A minibinder for an archaeal cyclophilin TM1367-like protein

An isoleucine on a strand offers a hydrophobic foothold on our target, a cyclophilin TM1367-like domain-containing protein from Archaea. Our binder has 63 residues and three helices. The structures and binding effects here are model predictions, and experiments might show otherwise.

Here is the target: MNVYRVSNVEQLVRVIIDNKQLKVKLLREKNPIVCERFMSILPLEGTALTRNSEIFFIIPHSLGRGKLTNEVKAGDVAYWPMENSISFFYNDSKTQGNVIIFGKIIDGLEQIRGLTGVFTIRVEKIS

And here is the starting binder: SELERLQSLFDTQLEPFREYKRKEYGEEGDGSPEEIDSDPGVKSFIRQPQELARKILEAKRAQ

Structure prediction before any mutation:
């Protein structure tokens, strides 16, 4: 049994991209190691860029191993093991390279759909 | 556009990091996170794309 009842039942993070806020639910059953590492390194800040149908930023950490895929859906949040980056996908697509899907945008996805450019980004636990 | 050009350059500068990680830790990025994160090569190769990302943000804000 975990001491942190809320974190053990549901892991939620807030993602702030410039003035837009997203709520992301971590998919602990799908990729528990990546989820645990991700929570342990919060809060994060950085500079996010867009590519294809995603917003992404480099993090200064590796998040461990997980289930690799090259197929993503709108709302997926994923880790790129070969670039140490986190992506927020806003369309279904095939990626060039493998990612580990470890989260899902549960609020705010429409705010980022179709964005292009460069933004500040922060990620923090919801408390 | 200038922003598109800088974003393309950013991806090109990230490739040395990808290659270093692949060479040292295999194509799936094997190794404990602590070992990888403390590797001086990992720290060194990731710095350039991070700095470029900041410069791209500064360039956008100057418009």
């Amino acid at each position: 049994m975990n001491v942190y009842r809320v974190s053990n039942v549901e892991q939620l993070v807030r993602v702030i991209i410039d003035n837009k806020q997203l709520k992301v639910k971590l998919l602990r059953e799908k990729n528990p190691i990546v989820c645990e590492r991700f929570m342990s390194i919060l809060p994060l800040e950085g500079t996010a860029l867009t590519r294809n149908s995603e917003i992404f930023f480099i993090i200064p950490h590796s998040l461990g191993r997980g289930k690799l895929t090259n197929e993503v859906k709108a709302g997926d949040v994923a880790y790129w093991p070969m670039e140490n980056s986190i992506s927020f996908f806003y369309n279904d697509s095939k990626t060039q390279g493998n990612v580990i899907i470890f989260g899902k945008i549960i609020d705010g996805l429409e705010q980022i759909r179709g964005l292009t450019g460069v933004f500040t980004i922060r990620v923090e636990k919801i408390s | 556009s200038e922003l598109e050009r800088l974003q393309s350059l950013f991806d090109t500068q990230l490739e040395p990091f990808r290659e270093y990680k692949r060479k040292e830790y295999g194509e799936e990025g094997d190794g404990s996170p602590e070992e990888i994160d403390s590797d001086p090569g990992v720290k060194s190769f990731i710095r350039q794309p991070q700095e470029l990302a900041r410069k791209i943000l500064e360039a956008k804000r100057a418009q």

That isoleucine is the target's I58, covered by the binder's F10, I46, P49 and Q50. The binder's first helix also runs past the target's P81 to N84 loop, while its first loop and second helix bring acidic side chains to the target's R65 and R37. We build each mutant on the best design so far and compare the two. Mutations always refer to the binder.

We begin with Q7→S in the first helix and G26→A in the loop. The modelled interface deteriorates sharply. Q7 only grazes target L49, T50 and G117, and G26 grazes target M82, yet the mutant cannot be placed reliably. Such light contacts don't explain the loss.

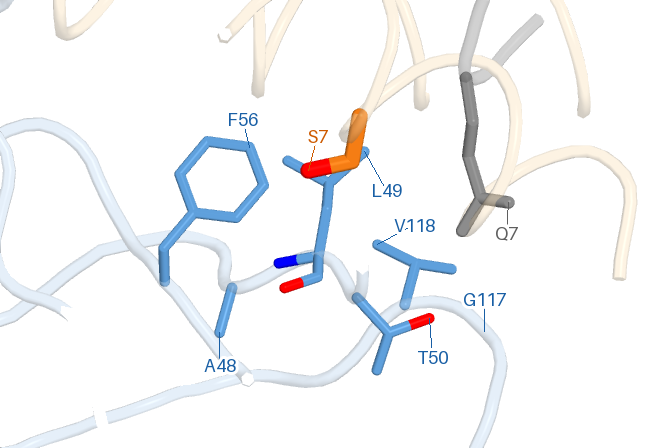
Q7→S overlaid on the earlier pose near target L49, T50 and G117, with the old side chain gray, the new one orange and target residues blue. Only one of the repeated predictions is pictured each time, with dashes for its possible hydrogen bonds; the discussion ignores those that don't recur across predictions.

Next come Q7→N and, in the third helix, K60→L. This is expected to be a much weaker binder. K60 lies against target V118 and hydrogen-bonds to its backbone, a bond leucine's side chain cannot make. No dependable binding position emerges, and either mutation could be responsible.

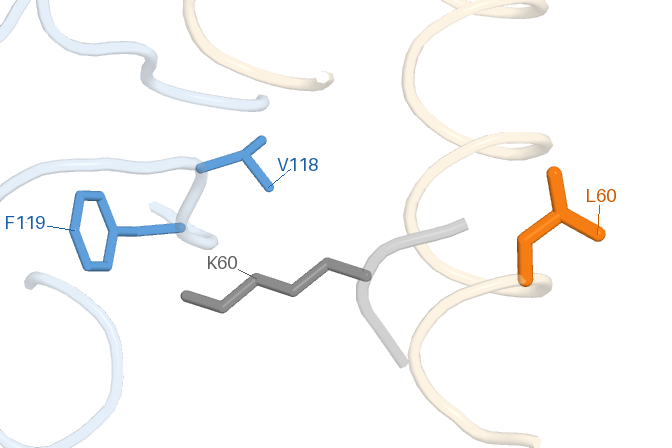
K60→L overlaid on the earlier pose beside target V118 and F119.

With K21→Y in the first helix, the modelled interface deteriorates. The lysine hydrogen-bonds to the target's N84 and P81 backbone. Tyrosine rests against target P81 and M82 but makes neither bond, suggesting that packing is a poor substitute here.

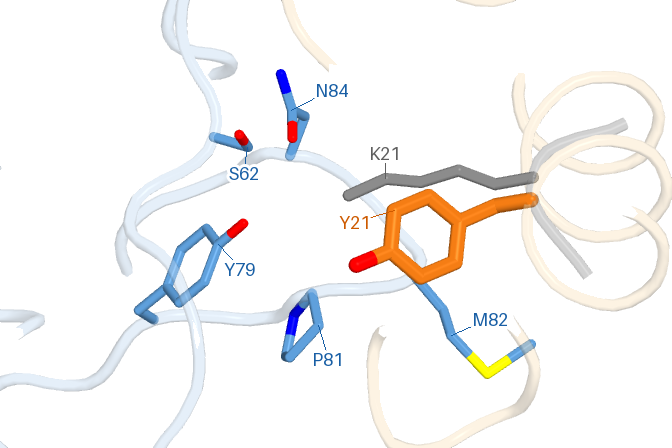
K21→Y beside target P81, M82 and N84.

E28→D shortens a loop side chain, and the modelled interface improves. Glutamate's salt bridge with target R65 gives way to a hydrogen bond with target N98 and a backbone-to-backbone bond with target M82, while contact with target L68 remains. Perhaps the shorter side chain lets the loop settle more comfortably. We carry D28 forward.

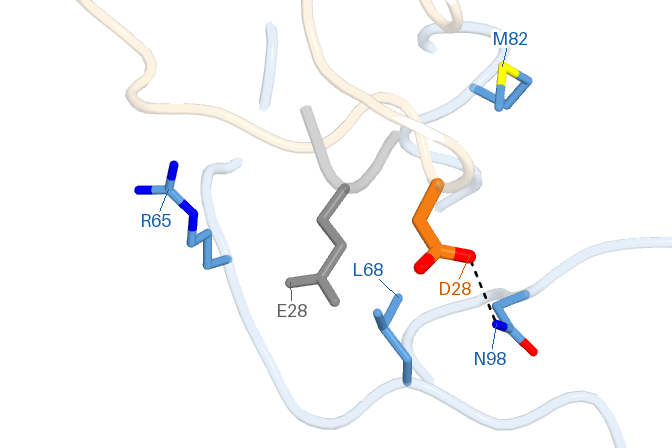
E28→D among target R65, L68, M82 and N98.

Now take F17→A in the first helix with D37→P in the second. We expect a much weaker binder. Alanine gives up nearly all the ring's packing along target M82 to N84. Proline loses aspartate's salt bridge to target R37 and hydrogen bonds to target S62, and may also distort the helix. We cannot separate these costs.

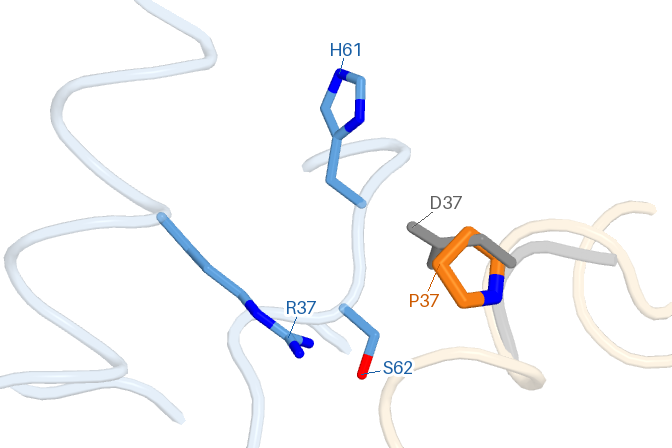
D37→P beside target R37, H61 and S62.

E27→D shortens another loop side chain, and the modelled interface deteriorates. Both versions merely brush target M82, but neighboring D28 loses its backbone bond to that methionine. The effect may travel through the loop's shape.

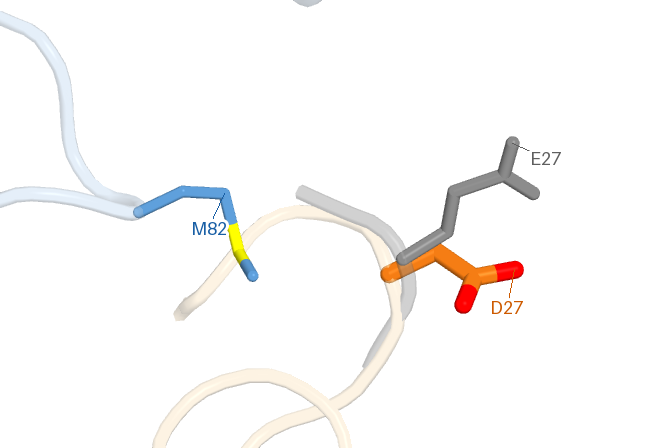
E27→D near target M82.

The mutant combining F10→Y in the first helix with K60→T is expected to be a far weaker binder. F10 nestles against target L49, F56 and I58, where a hydroxyl could be hard to bury. K60 at this stage bonds to the target's V118 backbone and pairs with its D18. The mutant's placement is too uncertain to tell which change matters.

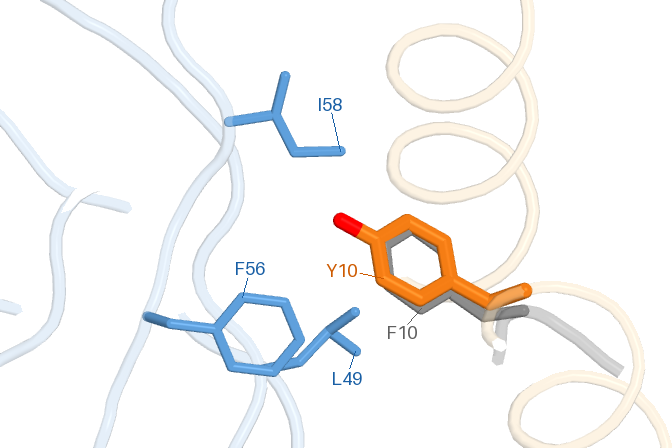
F10→Y beside target L49, F56 and I58.

With L9→E and D11→E, both in the first helix, we expect a stronger binder. Position 9 makes no lasting target contact either way, but E11 gains a salt bridge to target R51 that aspartate lacked. Extra reach is a plausible explanation, though E9 may contribute indirectly. Both mutations stay.

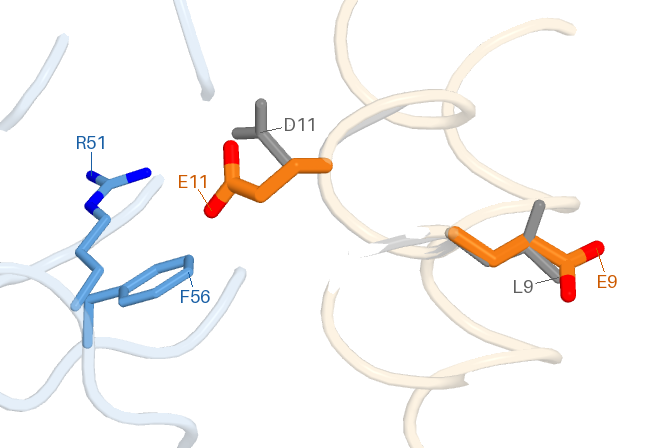
D11→E and L9→E, with target R51 and F56.

Staying in that helix, we try Q7→F and F17→Q. The modelled interface deteriorates badly, leaving no trustworthy arrangement of the complex. A bulky ring may crowd position 7, although smaller replacements also accompanied losses, and glutamine removes the ring lying on target E83 and N84.

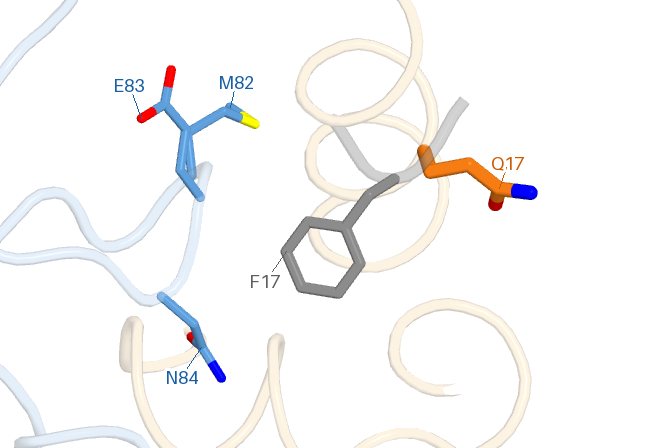
F17→Q overlaid on the earlier pose near target M82, E83 and N84.

E11→D, paired with Q48→E in the third helix, is expected to give a weaker binder. The salt bridge to target R51 disappears, while position 48 has no steady partner before or after. This supports a role for glutamate's reach, although the added charge at 48 could also matter.

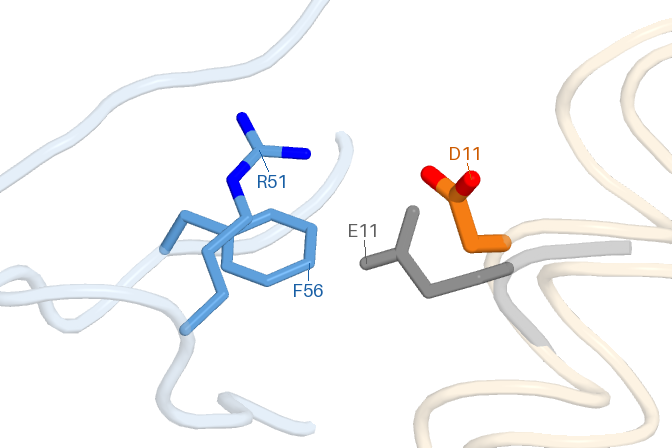
E11→D near target R51 and F56.

What about P33→D in the second helix, together with K60→A? The modelled interface deteriorates greatly. Proline sits against target R37 and G64, whereas aspartate hardly reaches the arginine despite its complementary charge. Alanine, meanwhile, surrenders lysine's hydrogen bond and most of its contact with target V118. Both losses probably count.

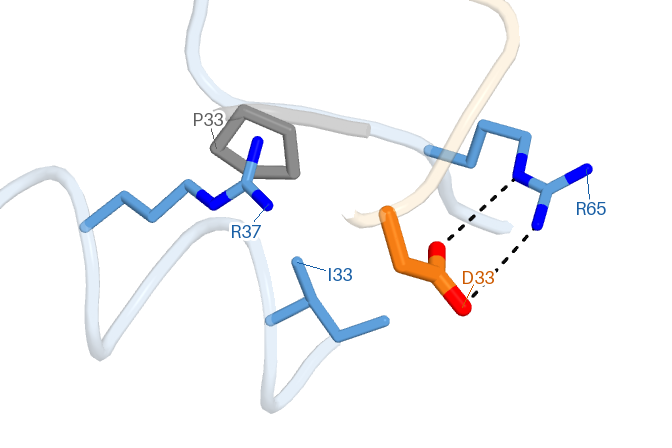
P33→D near target I33, R37 and R65, with the old binder overlaid on the new pose.

In the third helix, A53→E and I56→V yield what is expected to be a weaker binder. They still touch target T47 and V118, respectively, but Q50 loses its packing against target I58, and L57 against target F119. The helix seems to sit less snugly.

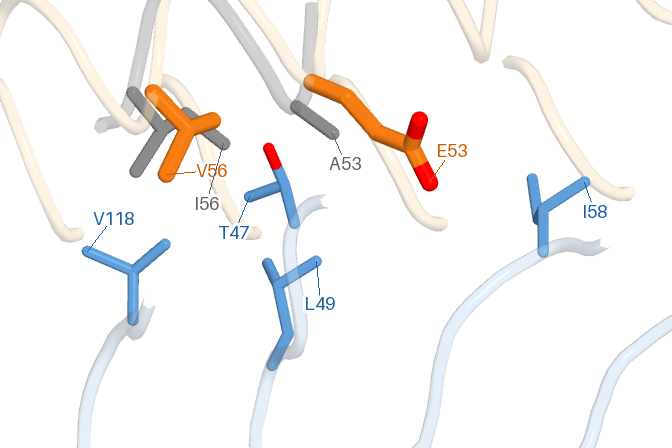
A53→E and I56→V beside target T47, L49, I58 and V118.

Next we pair S32→D in the loop with P49→L in the third helix. The modelled interface improves. Position 32 still only skims target R65, and leucine takes over proline's contact with target I58. Nearby, I46 gains contact with target P60 and N84, and D30 pairs with target R65, although E11's salt bridge and K60's hydrogen bond are lost. Leucine may provide a more regular helix and fuller hydrophobic cover, but its effect isn't isolated. Both mutations join the best design so far.

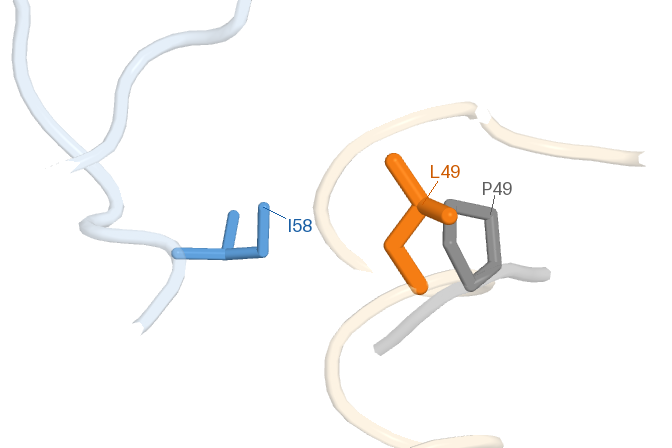
P49→L against target I58.

R18→I in the first helix and G29→W in the loop leave predicted binding about the same. Isoleucine keeps arginine's packing against target M82 and E83, shedding both a salt bridge to that glutamate and a possible repulsion from target R51. Those effects may cancel, and the tryptophan scarcely meets target R65. We keep neither.

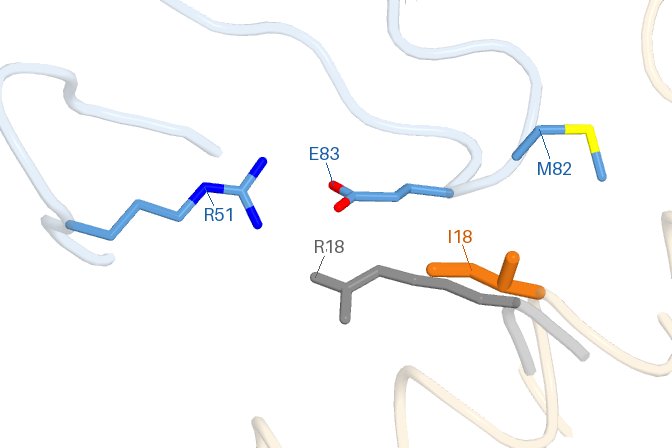
R18→I beside target R51, M82 and E83.

After L49→M and K60→Q, the modelled interface is essentially as good as before. Methionine still covers target I58, and glutamine touches target V118 while bonding to its backbone. Position 60 apparently can manage without a positive charge. The best design so far stands.

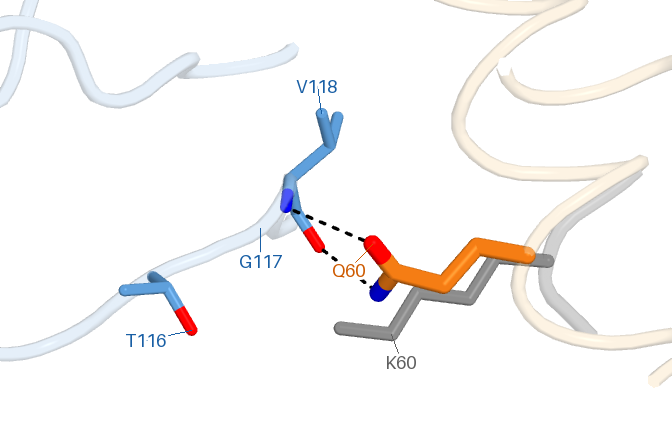
K60→Q near target T116, G117 and V118.

Combining D28→W with A53→H is expected to make a much weaker binder. Tryptophan touches target N98 without aspartate's hydrogen bond. Histidine adds a bond to the target's T47 backbone and spreads onto its L49 and F56, but the binder's own L49 comes off target I58. The larger residue may wedge the helix away.

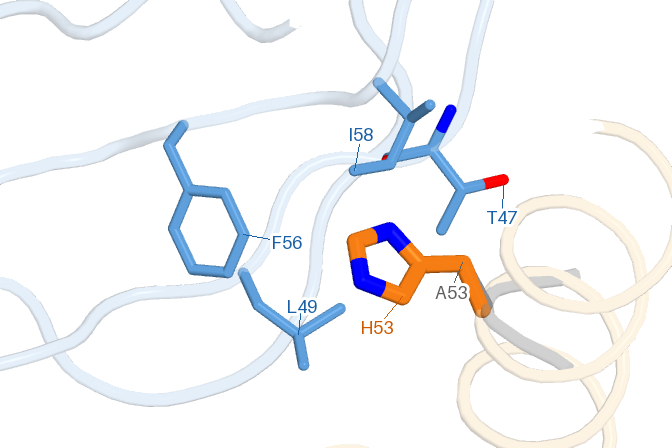
A53→H among target T47, L49, F56 and I58.

With F17→H and A53→V, the modelled interface deteriorates. Histidine hydrogen-bonds to the target's N84 and E83 backbone, where phenylalanine simply packed, and valine touches target L49 as well as T47. These added contacts don't explain the decline.

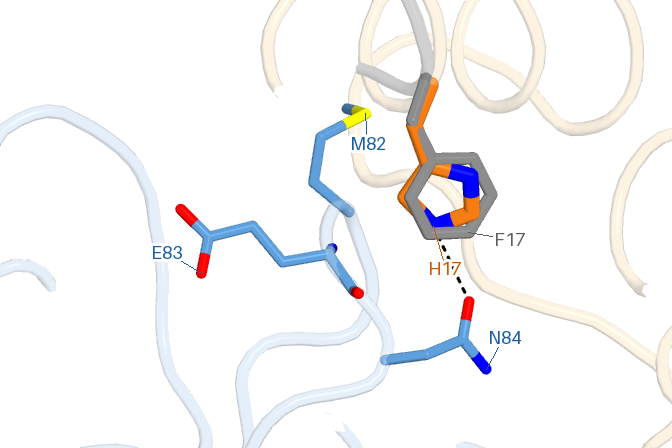
F17→H beside target M82, E83 and N84.

D28→W and D32→W put two large rings in the loop, and we expect a weaker binder. W28 spreads over target G64, R65, L68 and P81, and W32 over target P81 and M82. However, position 28's bond to target N98 and D30's salt bridge to target R65 vanish, so the rings may displace more useful interactions.

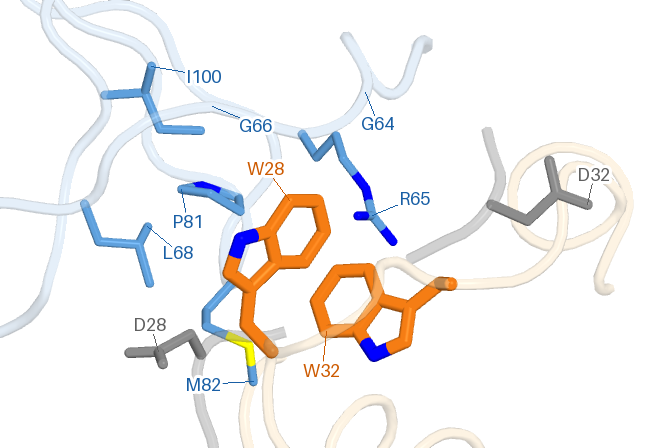
D28→W and D32→W among target G64, R65, L68, P81 and M82.

D28→L on its own leaves predicted binding roughly unchanged. Leucine retains contact with target L68 but drops the hydrogen bond to target N98, suggesting that this bond is dispensable. We stay with aspartate.

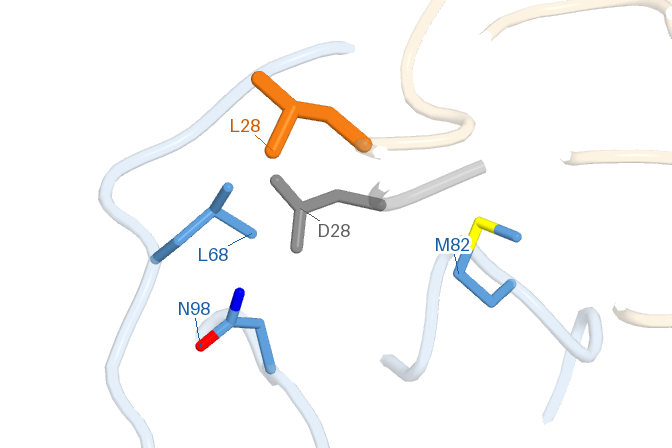
D28→L near target L68, M82 and N98.

The best design overall carries L9→E, D11→E, E28→D, S32→D and P49→L, and is expected to be a much stronger binder than the start, with a confidently modelled interface.

Here is its sequence: SELERLQSEFETQLEPFREYKRKEYGEDGDGDPEEIDSDPGVKSFIRQLQELARKILEAKRAQ

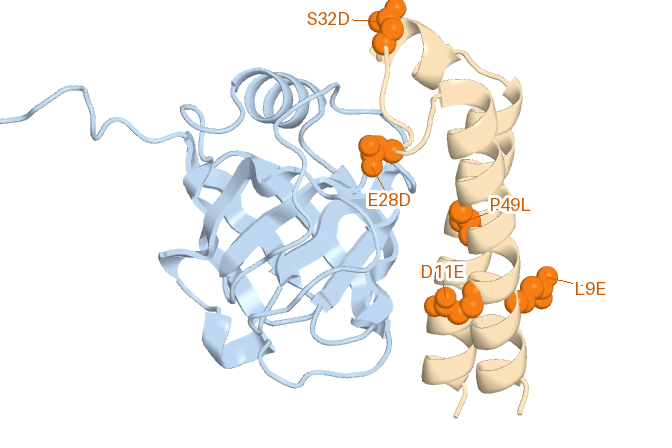
The final complex, with the target pale blue, the binder pale orange and side chains that differ from the start as orange spheres.

So what does this target want? The predictions favor hydrophobic cover for its strands, with the binder's F10, I46 and a leucine or methionine at 49 around target I58, and the binder's I56 and L57 on target V118. Alongside these, they favor a small alanine at 53 and a long polar lysine or glutamine at 60, though that evidence comes from paired mutations.

Around this patch, they favor the binder's F17 and hydrogen-bonding K21 against the target's P81 to N84 loop, and its acidic D30 and D37 opposite target R65 and R37. Binder position 28 accepts aspartate or leucine, and glutamate appears preferable to aspartate at 27 and perhaps 11. They argue for caution in replacing the binder's Q7 or P33, and against tryptophan at 28, extra bulk at 53, or giving up the polar bonds at 21 and 37.